# Fitting a Nanobody to a CBS Domain Protein: Substitutions at the Interface

## The starting design and how it sits

The target is a CBS domain-containing protein from Sulfolobaceae. The binder is a nanobody, a single antibody domain that meets its target mainly through three loops, CDR1, CDR2 and CDR3. Both chains are numbered sequentially as shown, not by an antibody scheme.

Target sequence: MKLKEIIQSRDPLTINYNYKIKDALELMRKGNTNFPLVVNDKNEIVGIVTQRVITRALGGNANLDTKIADIMIKTVITVSGNEELLDVFILMAKNNVNHLVVTDPKGKAVGVVSLRDVLYAIQRECEVE

Starting binder sequence: QVQLVESGGGLVQAGGSLRLSCAASGSSISSYRIGWYRQAPGKQRELVAVISSLGSTEYADSVEGRSTISSDNAKNTVYLQLSSLKPEDTAVYYCNARSEIVSFNNPSPDYWGQGTQVTVSS

Backbone model:
């Protein structure tokens, strides 16, 4: 089973890195997404923000006016949608990451997957009956 | 950070074959998604083939069945073997490297070679 077969959204939601936590929370609520991509002013991917990242930041020194750039996951791994799920799992384990950005052959982001999404799909693939 | 130099282009008769090489320096190709693109006069640059750092491959419909992309990590080189060449394959062929790792300080590390001309005569 290939990674692209488990992507549920073709157009991932994006947020500019200069936006604030309050803006990210509103986007996630309205867009029904857990993983908005963070982009710069050139629309290049610069990070990922998640509810867990936001919750951890607010539990520390951040507040609703804190910029996304200050709390986001700043290093993301991109992966082709054409990769096999087991290879993707091994890549995530080797790099100790819980999220990947999925790209088309030209490098355009077409989705974000979590480790849970990958593991759930592997489990379903292994089930017989 | 990575420099790419294409070679292996030239004039070939229709039905013939060429192997294009993309030699990398400055970084290992094992860290990159490597793609071959081509651009004919008056046309937009189009994807021909791509190989991921995990070894998966993908081909444009126009070259499927008559092209093979492969890598040699020891030589830090990616190859594109083209066979059954047609006049429509005439173009400048470009090698592209795209980092799988995107960071705030390096958000779109896309690297291009200068290209190699392929000309297919009738």
């Amino acid at each position: 089973m290939k990674l692209k077969e488990i992507i549920q959204s073709r157009d991932p939601l994006t947020i500019n890195y200069n936006y604030k936590i309050k803006d990210a929370l509103e986007l996630m609520r309205k867009g029904n997404t857990n993983f908005p991509l963070v982009v710069n002013d050139k629309n290049e991917i610069v990070g990922i923000v998640t509810q867990r990242v936001i919750t951890r930041a607010l539990g520390g020194n951040a507040n609703l006016d804190t910029k996304i750039a200050d709390i986001m996951i700043k290093t993301v791994i991109t992966v082709s949608g054409n990769e096999e799920l087991l290879d993707v799992f091994i890549l995530m384990a080797k790099n100790n990451v819980n999220h990947l950005v999925v790209t088309d052959p030209k490098g355009k982001a077409v989705g974000v997957v979590s480790l849970r999404d990958v593991l759930y799909a592997i489990q379903r693939e292994c089930e017989v009956e | 950070q990575v420099q790419l130099v294409e070679s292996g282009g030239g004039l070939v008769q229709a039905g013939g074959s060429l192997r294009l090489s993309c030699a990398a320096s400055g970084s290992s190709i094992s860290s990159y998604r490597i793609g071959w693109y081509r651009q004919a006069p008056g046309k937009q640059r189009e994807l021909v083939a791509v190989i991921s750092s995990l070894g998966s491959t993908e081909y444009a419909d126009s070259v499927e069945g008559r092209s093979t992309i492969s890598s040699d990590n020891a030589k830090n080189t990616v190859y594109l073997q083209l066979s059954s060449l047609k006049p429509e394959d005439t173009a400048v062929y470009y090698c592209n490297a795209r980092s799988e790792i995107v960071s705030f300080n390096n958000p779109s590390p896309d690297y291009w070679g200068q290209g190699t001309q392929v000309t297919v005569s009738s």

CDR3 lies along the target's strand residues. Binder residues E100, V102 and F104 form backbone-to-backbone hydrogen bonds with target T78, V76 and K74. The side chain of V102 rests on target I45, and the ring of F104 sits among target Y17, V46 and M72. Further along, P107 touches target E44 and V46.

CDR2 covers a more polar patch. Binder S52 and S56 each hydrogen-bond to target E83, which L54 also touches, while V50, E58 and the framework residue L47 lie against target P105. From CDR1, the R33 side chain hydrogen-bonds to target T103 and to the backbone of target D104.

Structures and outcomes alike are computed, not measured: each mutant is modelled, then judged by its predicted interface. Whether any of these designs really binds is unknown. Each mutant is compared with the template, the best design so far.

## V102I with S103E

Two neighboring CDR3 residues change. In the template, V102 touches target I45 and pairs through its backbone with target V76, while S103 only grazes target V46, K74 and T75. Isoleucine adds a little hydrophobic bulk; glutamate adds length and a negative charge.

The double mutant ranks better than the starting design and becomes the new template. I102 keeps its old contacts and adds target T78, and E103 now rests against target T75. Elsewhere, binder L54 reaches target L91. The longer side chains probably cover more of the target, though the pair cannot be separated here.

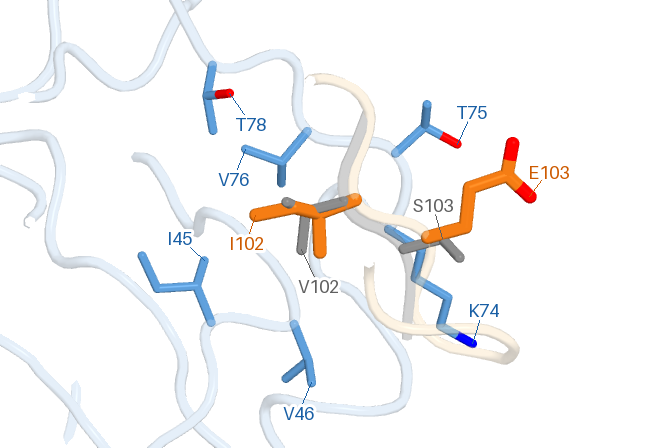
V102I and S103E near target residues I45, V46, K74, T75, V76 and T78, with the old side chains in gray, the new ones in orange and the target's residues in blue. Throughout, dashed lines are the polar contacts of just the one model drawn; the discussion ignores those that don't recur across predictions.

## S52Y with E58L

Both substitutions fall in CDR2. S52 hydrogen-bonds to target E83. E58, in the current template, hydrogen-bonds to target N82 and also touches P105. Tyrosine brings a large ring to position 52, and leucine replaces a charged side chain with a hydrophobic one.

Computed binding goes down sharply, so the template stays. Y52 contacts target S80 instead of bonding to E83, and L58 keeps only P105. The disturbance spreads: L47 loses P105, I102 loses I45, and F104 trades Y17 for I45, G47 and V76. A likely reason is that bulkier, less polar side chains suit this polar patch poorly.

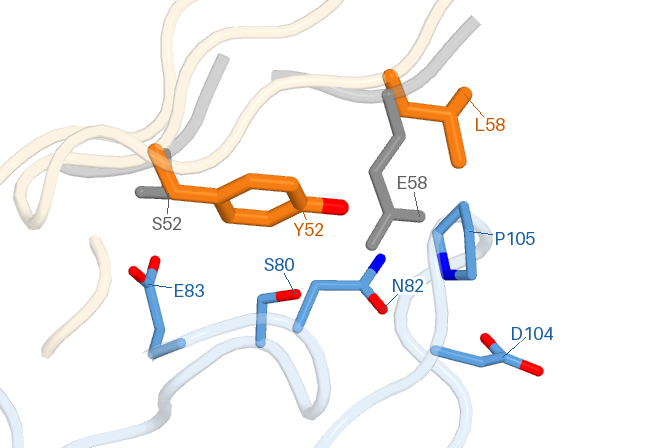
S52Y and E58L near target residues S80, N82, E83, D104 and P105.

## I102L with F104S

Back in CDR3, I102 touches target I45 and T78, and F104 sits among target Y17, V46, M72 and K74. Both also hold backbone hydrogen bonds, to V76 and K74 respectively. Leucine is an isomer of isoleucine; serine is far smaller than phenylalanine, and polar.

This mutant comes out behind in the prediction, and the template is kept. L102 retains every contact of I102. S104 keeps its backbone bond and touches V46 and K74, but no longer reaches Y17 or M72, and L54 loses L91. The missing aromatic ring is the likelier cause, since the change at 102 leaves its own contacts intact.

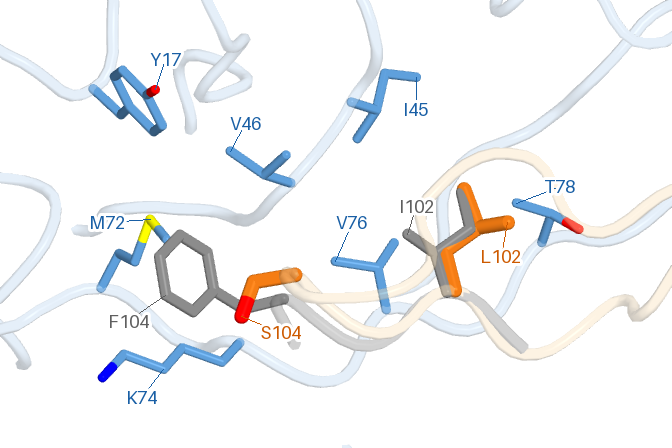
I102L and F104S near target residues Y17, I45, V46, M72, K74, V76 and T78.

## L54Y with S56V

Here two CDR2 residues change together. L54 lies against target E83 and L91, and S56 hydrogen-bonds to target E83. The substitutions put a tyrosine and a valine in their places.

The pair is computed to be strongly unfavorable, and the template does not change. The model finds no reliable placement for this mutant, so its new contacts cannot be read. Both new side chains are larger than the old ones, and crowding against the target is a plausible explanation.

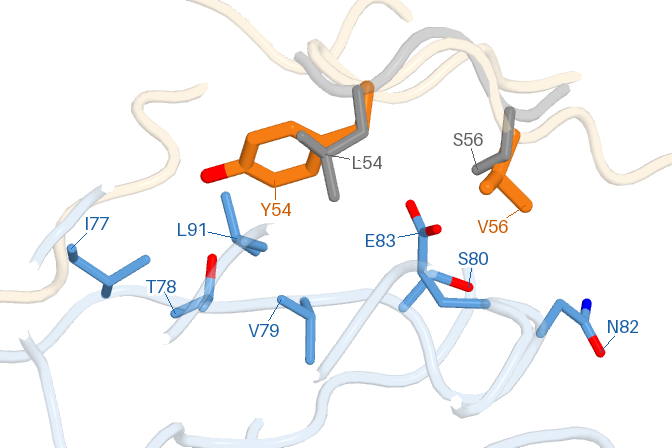
L54Y and S56V near target residues I77, T78, V79, S80, N82, E83 and L91.

## I102L with F104L

The leucine at 102 returns, now beside a leucine at 104. The template residues are those already described: I102 on target I45 and T78, and F104 among Y17, V46, M72 and K74. Unlike serine, leucine keeps position 104 hydrophobic, but it has no ring.

The mutant ranks far worse and is set aside. Its predicted placement is too uncertain for contacts to be assigned. Greasiness alone evidently does not rescue position 104 in this pairing; loss of aromaticity is a reason that fits both the serine and the leucine mutants, although I102L accompanies each.

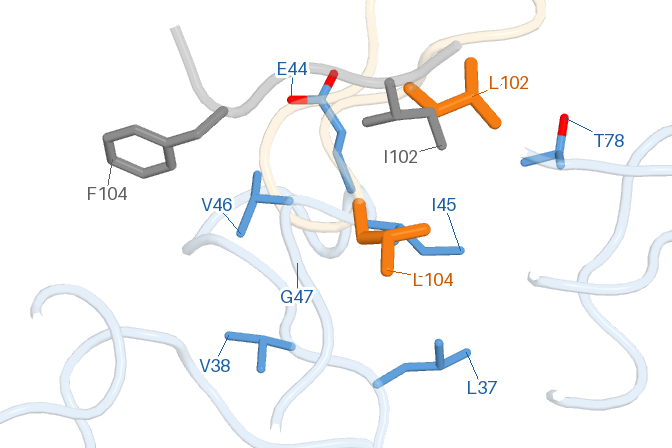
I102L and F104L, with the mutant laid onto the earlier design's pose, near target residues L37, V38, E44, I45, V46, G47 and T78.

## S52N with F104R

One substitution lies in each of two loops. S52 hydrogen-bonds to target E83, and F104 keeps its place among target Y17, V46, M72 and K74. Asparagine is polar but larger than serine; arginine is long and positively charged.

A steep loss of binding is predicted, leaving the template as it was. Again the modelled complex is not dependable enough to give contacts. Arginine would place a positive charge near target K74 and beside hydrophobic residues, which probably counts against it, but the share due to S52N is unknown.

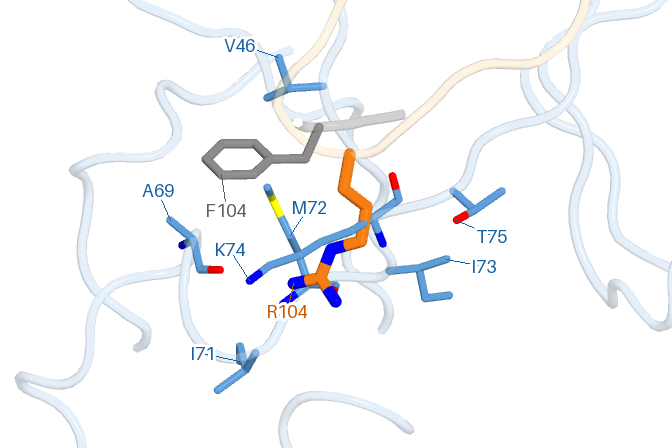
F104R, with the mutant laid onto the earlier design's pose, near target residues V46, A69, I71, M72, I73, K74 and T75.

## S99R with I102P

S99 makes only slight contact with target T78. I102 touches target I45 and T78 and shares a backbone hydrogen bond with V76. The substitutions introduce a large, charged arginine and a proline, whose ring restricts the backbone.

Computed binding falls far below that of the template, which is retained. No trustworthy pose emerges, so the contacts cannot show what failed. Arginine's bulk and charge or proline's rigidity could each disturb this stretch of CDR3; the pair does not say which matters more.

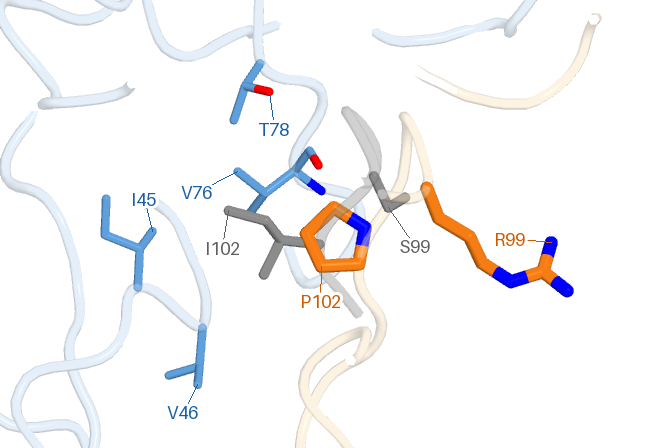
S99R and I102P near target residues I45, V46, V76 and T78.

## S31G with E58D

S31, in CDR1, has no lasting contact with the target. E58, in CDR2, hydrogen-bonds to target N82 and touches both N82 and P105. Glycine removes the small side chain at 31; aspartate shortens the acid at 58 while keeping its charge.

This mutant is predicted to strengthen binding, and it becomes the template. G31 still makes no lasting contact. D58 keeps the hydrogen bond to N82 and the contact with P105. An acid at 58 evidently remains compatible with this polar site, but the contacts do not explain why the prediction improves, nor which substitution is responsible.

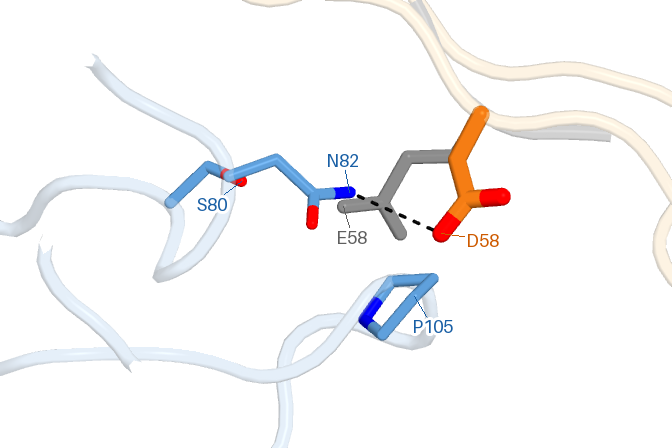
E58D near target residues S80, N82 and P105.

## F104Y with N105D

F104 still sits among target Y17, V46, M72 and K74, with its backbone bonded to K74. Its neighbor N105 has no steady contact with the target. Tyrosine adds a hydroxyl to the ring, and aspartate gives position 105 a negative charge.

The prediction is essentially level with the template, which is therefore not replaced. Y104 reproduces every listed contact of F104, and D105 touches the target no more steadily than N105 did. Keeping the aromatic ring probably lets tyrosine stand in for phenylalanine.

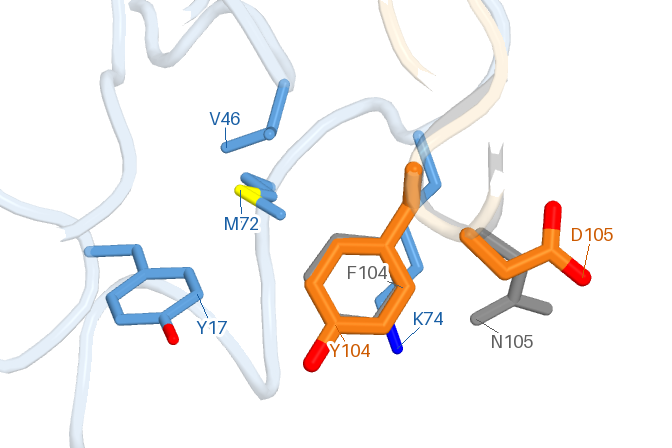
F104Y and N105D near target residues Y17, V46, M72 and K74.

## L54N with R98N

L54 now touches target E83, and the R98 side chain hydrogen-bonds to the backbone of target K106. Asparagine replaces both, giving a polar side chain at 54 and a shorter, uncharged one at 98.

The double mutant falls far behind in the prediction, and the template stands. N54 has only a faint contact with E83, while N98 loses the hydrogen bond and merely grazes target G107. S56 also gives up its contact with target N82. Shorter reach at 98 and lost hydrophobic bulk at 54 may both contribute.

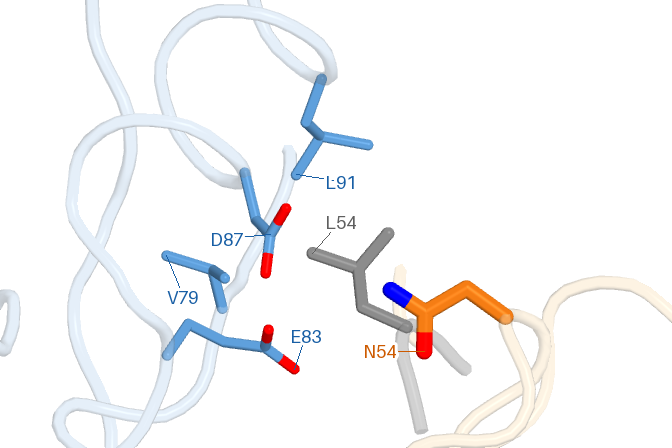
L54N near target residues V79, E83, D87 and L91.

## R33T with F104Y

Tyrosine returns at 104, this time with a change in CDR1. In the current template, the R33 side chain hydrogen-bonds to the backbone of target P105, and F104 holds its usual place among Y17, V46, M72 and K74. Threonine is much smaller than arginine and carries no charge.

This combination comes out ahead in the prediction and becomes the template. T33 has no steady target contact, so a hydrogen bond is given up. Y104 repeats the contacts of F104, L47 gains target K106, and R98 gains G107. Since F104Y made little difference alongside N105D, R33T may matter more here, but neither substitution is tested alone.

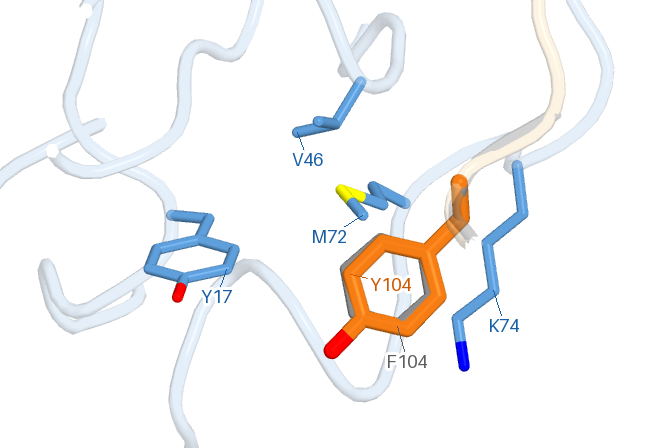
F104Y near target residues Y17, V46, M72 and K74.

## S52D with Y104F

S52 hydrogen-bonds to target E83, and Y104 sits among target Y17, V46, M72 and K74. One substitution makes position 52 acidic; the other restores the phenylalanine at 104.

The mutant ranks far worse, and the template is unchanged. D52 lies close to E83, a residue of like charge. F104 shifts to I45, V46, G47, K74 and V76, leaving Y17 and M72. S56 loses its hydrogen bond to E83, and I102 loses I45, though L54 regains L91. Charge repulsion at 52 is the likely main cause, because phenylalanine served at 104 in earlier templates.

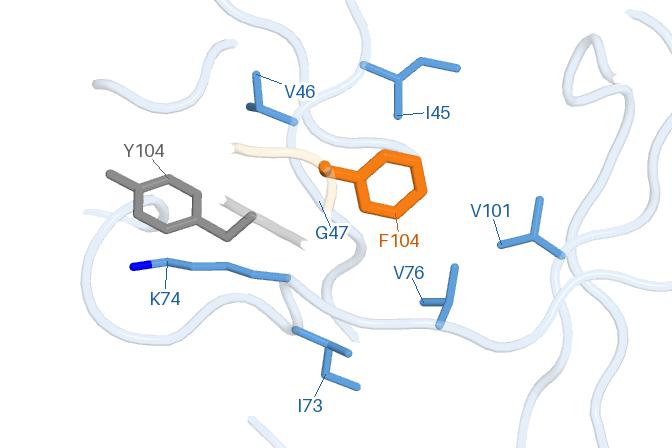
Y104F near target residues I45, V46, G47, I73, K74, V76 and V101.

## L54Y with Y104V

L54 touches target E83, and Y104 fills its place among Y17, V46, M72 and K74. Tyrosine is tried again at 54, while valine puts a small, branched hydrophobic side chain at 104.

The pair is predicted to weaken binding greatly and is not carried forward. The mutant's position on the target is left unresolved, so no contacts can be compared. Valine lacks both the size and the aromatic ring of tyrosine, a probable handicap, while the bulk of Y54 may add to it.

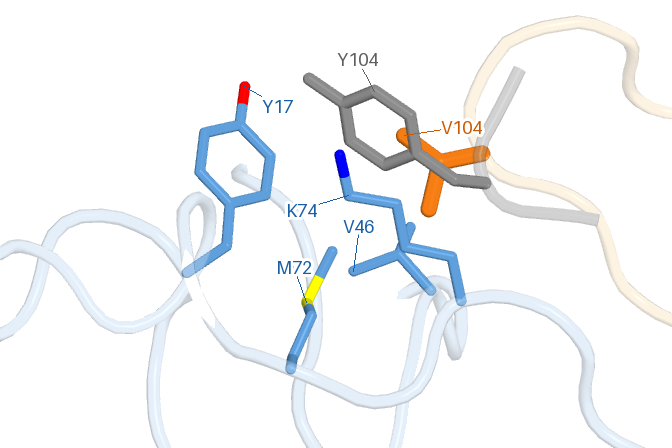
Y104V near target residues Y17, V46, M72 and K74.

## I102F with P107Q

I102 touches target I45 and T78, and P107 lies against target E44 and V46. Phenylalanine enlarges the first side chain; glutamine makes the second longer and polar.

Computed binding goes down, though not drastically, and the template remains. F102 keeps I45 and its backbone bond to V76, touches V46 and the V76 side of the strand, and loses T78. Q107 has no steady contact left. The larger ring may fit less well at 102, but the loss at 107 could matter too.

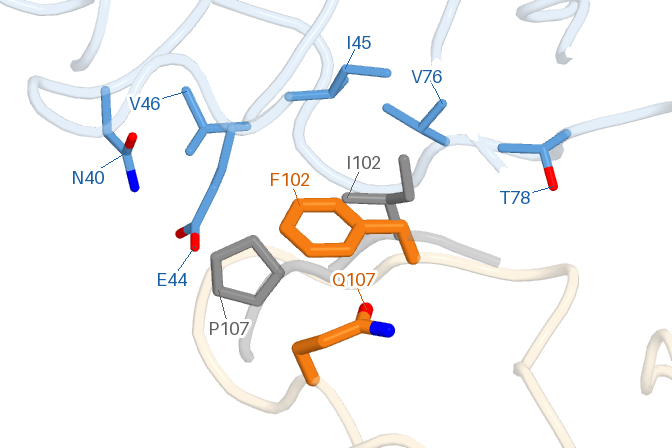
I102F and P107Q near target residues N40, E44, I45, V46, V76 and T78.

## S56D with Y104L

S56 touches target N82 and hydrogen-bonds to E83. Y104 keeps its contacts with Y17, V46, M72 and K74. Aspartate brings a negative charge to 56, and leucine removes the ring at 104.

This mutant is computed to be far less favorable than the template, which stays in place. The model offers no firm pose from which to read contacts. An acid facing E83 and the loss of aromaticity at 104 are both reasonable suspects.

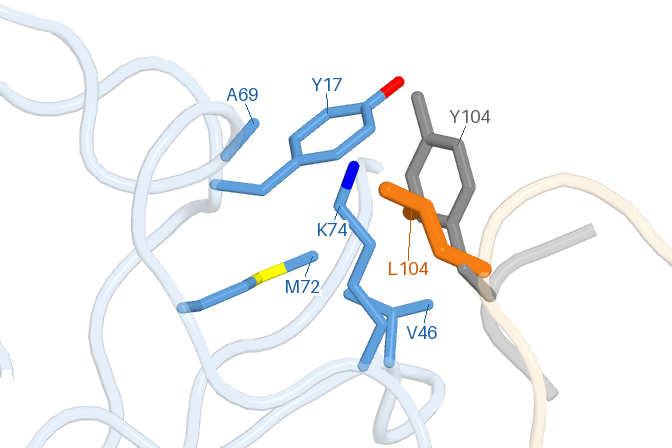
Y104L near target residues Y17, V46, A69, M72 and K74.

## D58E with E103T

D58 hydrogen-bonds to target N82 and touches P105; E103 hydrogen-bonds to target T75 and rests against it. The first substitution restores the longer acid at 58, and the second replaces the acid at 103 with a short, uncharged side chain.

The result is about even, so the template is kept. E58 makes the same contacts as D58, whereas T103 only skims K74 and T75. Either acid seems to suit position 58, and the contact at 103 appears dispensable, unless two opposing effects cancel.

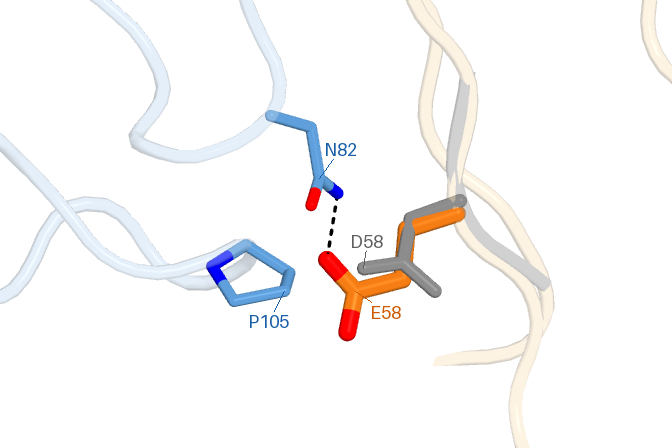
D58E near target residues N82 and P105.

## S56A with I102V

S56 touches target N82 and hydrogen-bonds to E83, while I102 touches I45 and T78 and pairs with V76. Alanine removes the hydroxyl at 56; valine trims the side chain at 102.

The prediction barely moves, and the template is retained. A56 touches N82 and E83 without the hydrogen bond. V102 keeps only its backbone bond to V76, P107 loses E44 and V46, and L54 gains L91. Small side chains seem acceptable at both positions, though offsetting effects remain possible.

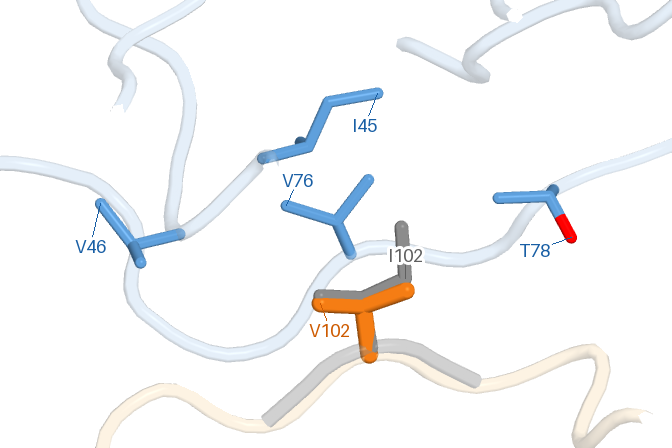
I102V near target residues I45, V46, V76 and T78.

## The best design

The best design is the template set by R33T with F104Y. It differs from the start by S31G, R33T, E58D, V102I, S103E and F104Y, and it ranks far better in the prediction, with a confidently modelled interface.

Final binder sequence: QVQLVESGGGLVQAGGSLRLSCAASGSSISGYTIGWYRQAPGKQRELVAVISSLGSTDYADSVEGRSTISSDNAKNTVYLQLSSLKPEDTAVYYCNARSEIIEYNNPSPDYWGQGTQVTVSS

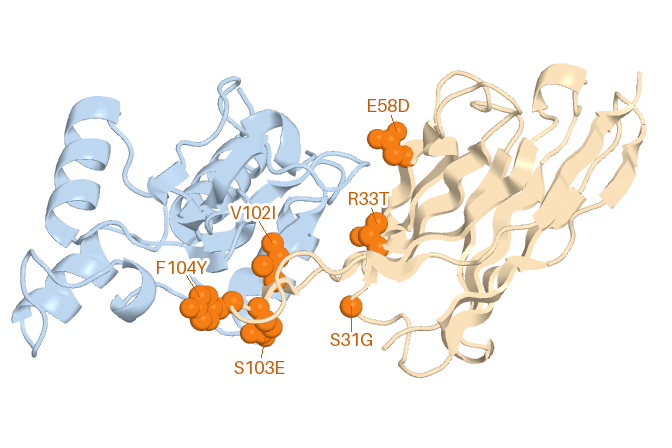
The whole final complex, with the target in pale blue, the binder in pale orange and the side chains that differ from the start as orange spheres.

## What this target wants from a binder

The predictions favor a CDR3 that pairs through its backbone with target K74, V76 and T78. At binder position 104 they favor an aromatic side chain among Y17, V46, M72 and K74. Phenylalanine and tyrosine both serve, while every mutant with serine, leucine, arginine or valine there falls behind, always alongside a second change. Position 102 accepts isoleucine or valine; the mutants with leucine, phenylalanine or proline do worse, but their partners share the doubt.

Around target N82 and E83, the predictions favor small side chains and well-placed polarity. Serine at 52 is worth keeping, since the tyrosine, asparagine and aspartate mutants all drop steeply. Position 56 tolerates serine or alanine, while valine and aspartate appear only in poor mutants. Position 58 suits an acid that can hydrogen-bond to N82, and leucine at 54 is safer than tyrosine or asparagine. Adding negative charge beside E83 is best avoided.

At the edge, R98 appears useful for its hydrogen bond to the backbone of K106, whereas R33 seems expendable despite its own. That contrast is the broader lesson: a contact's presence does not prove its value, and paired substitutions leave each residue's share uncertain.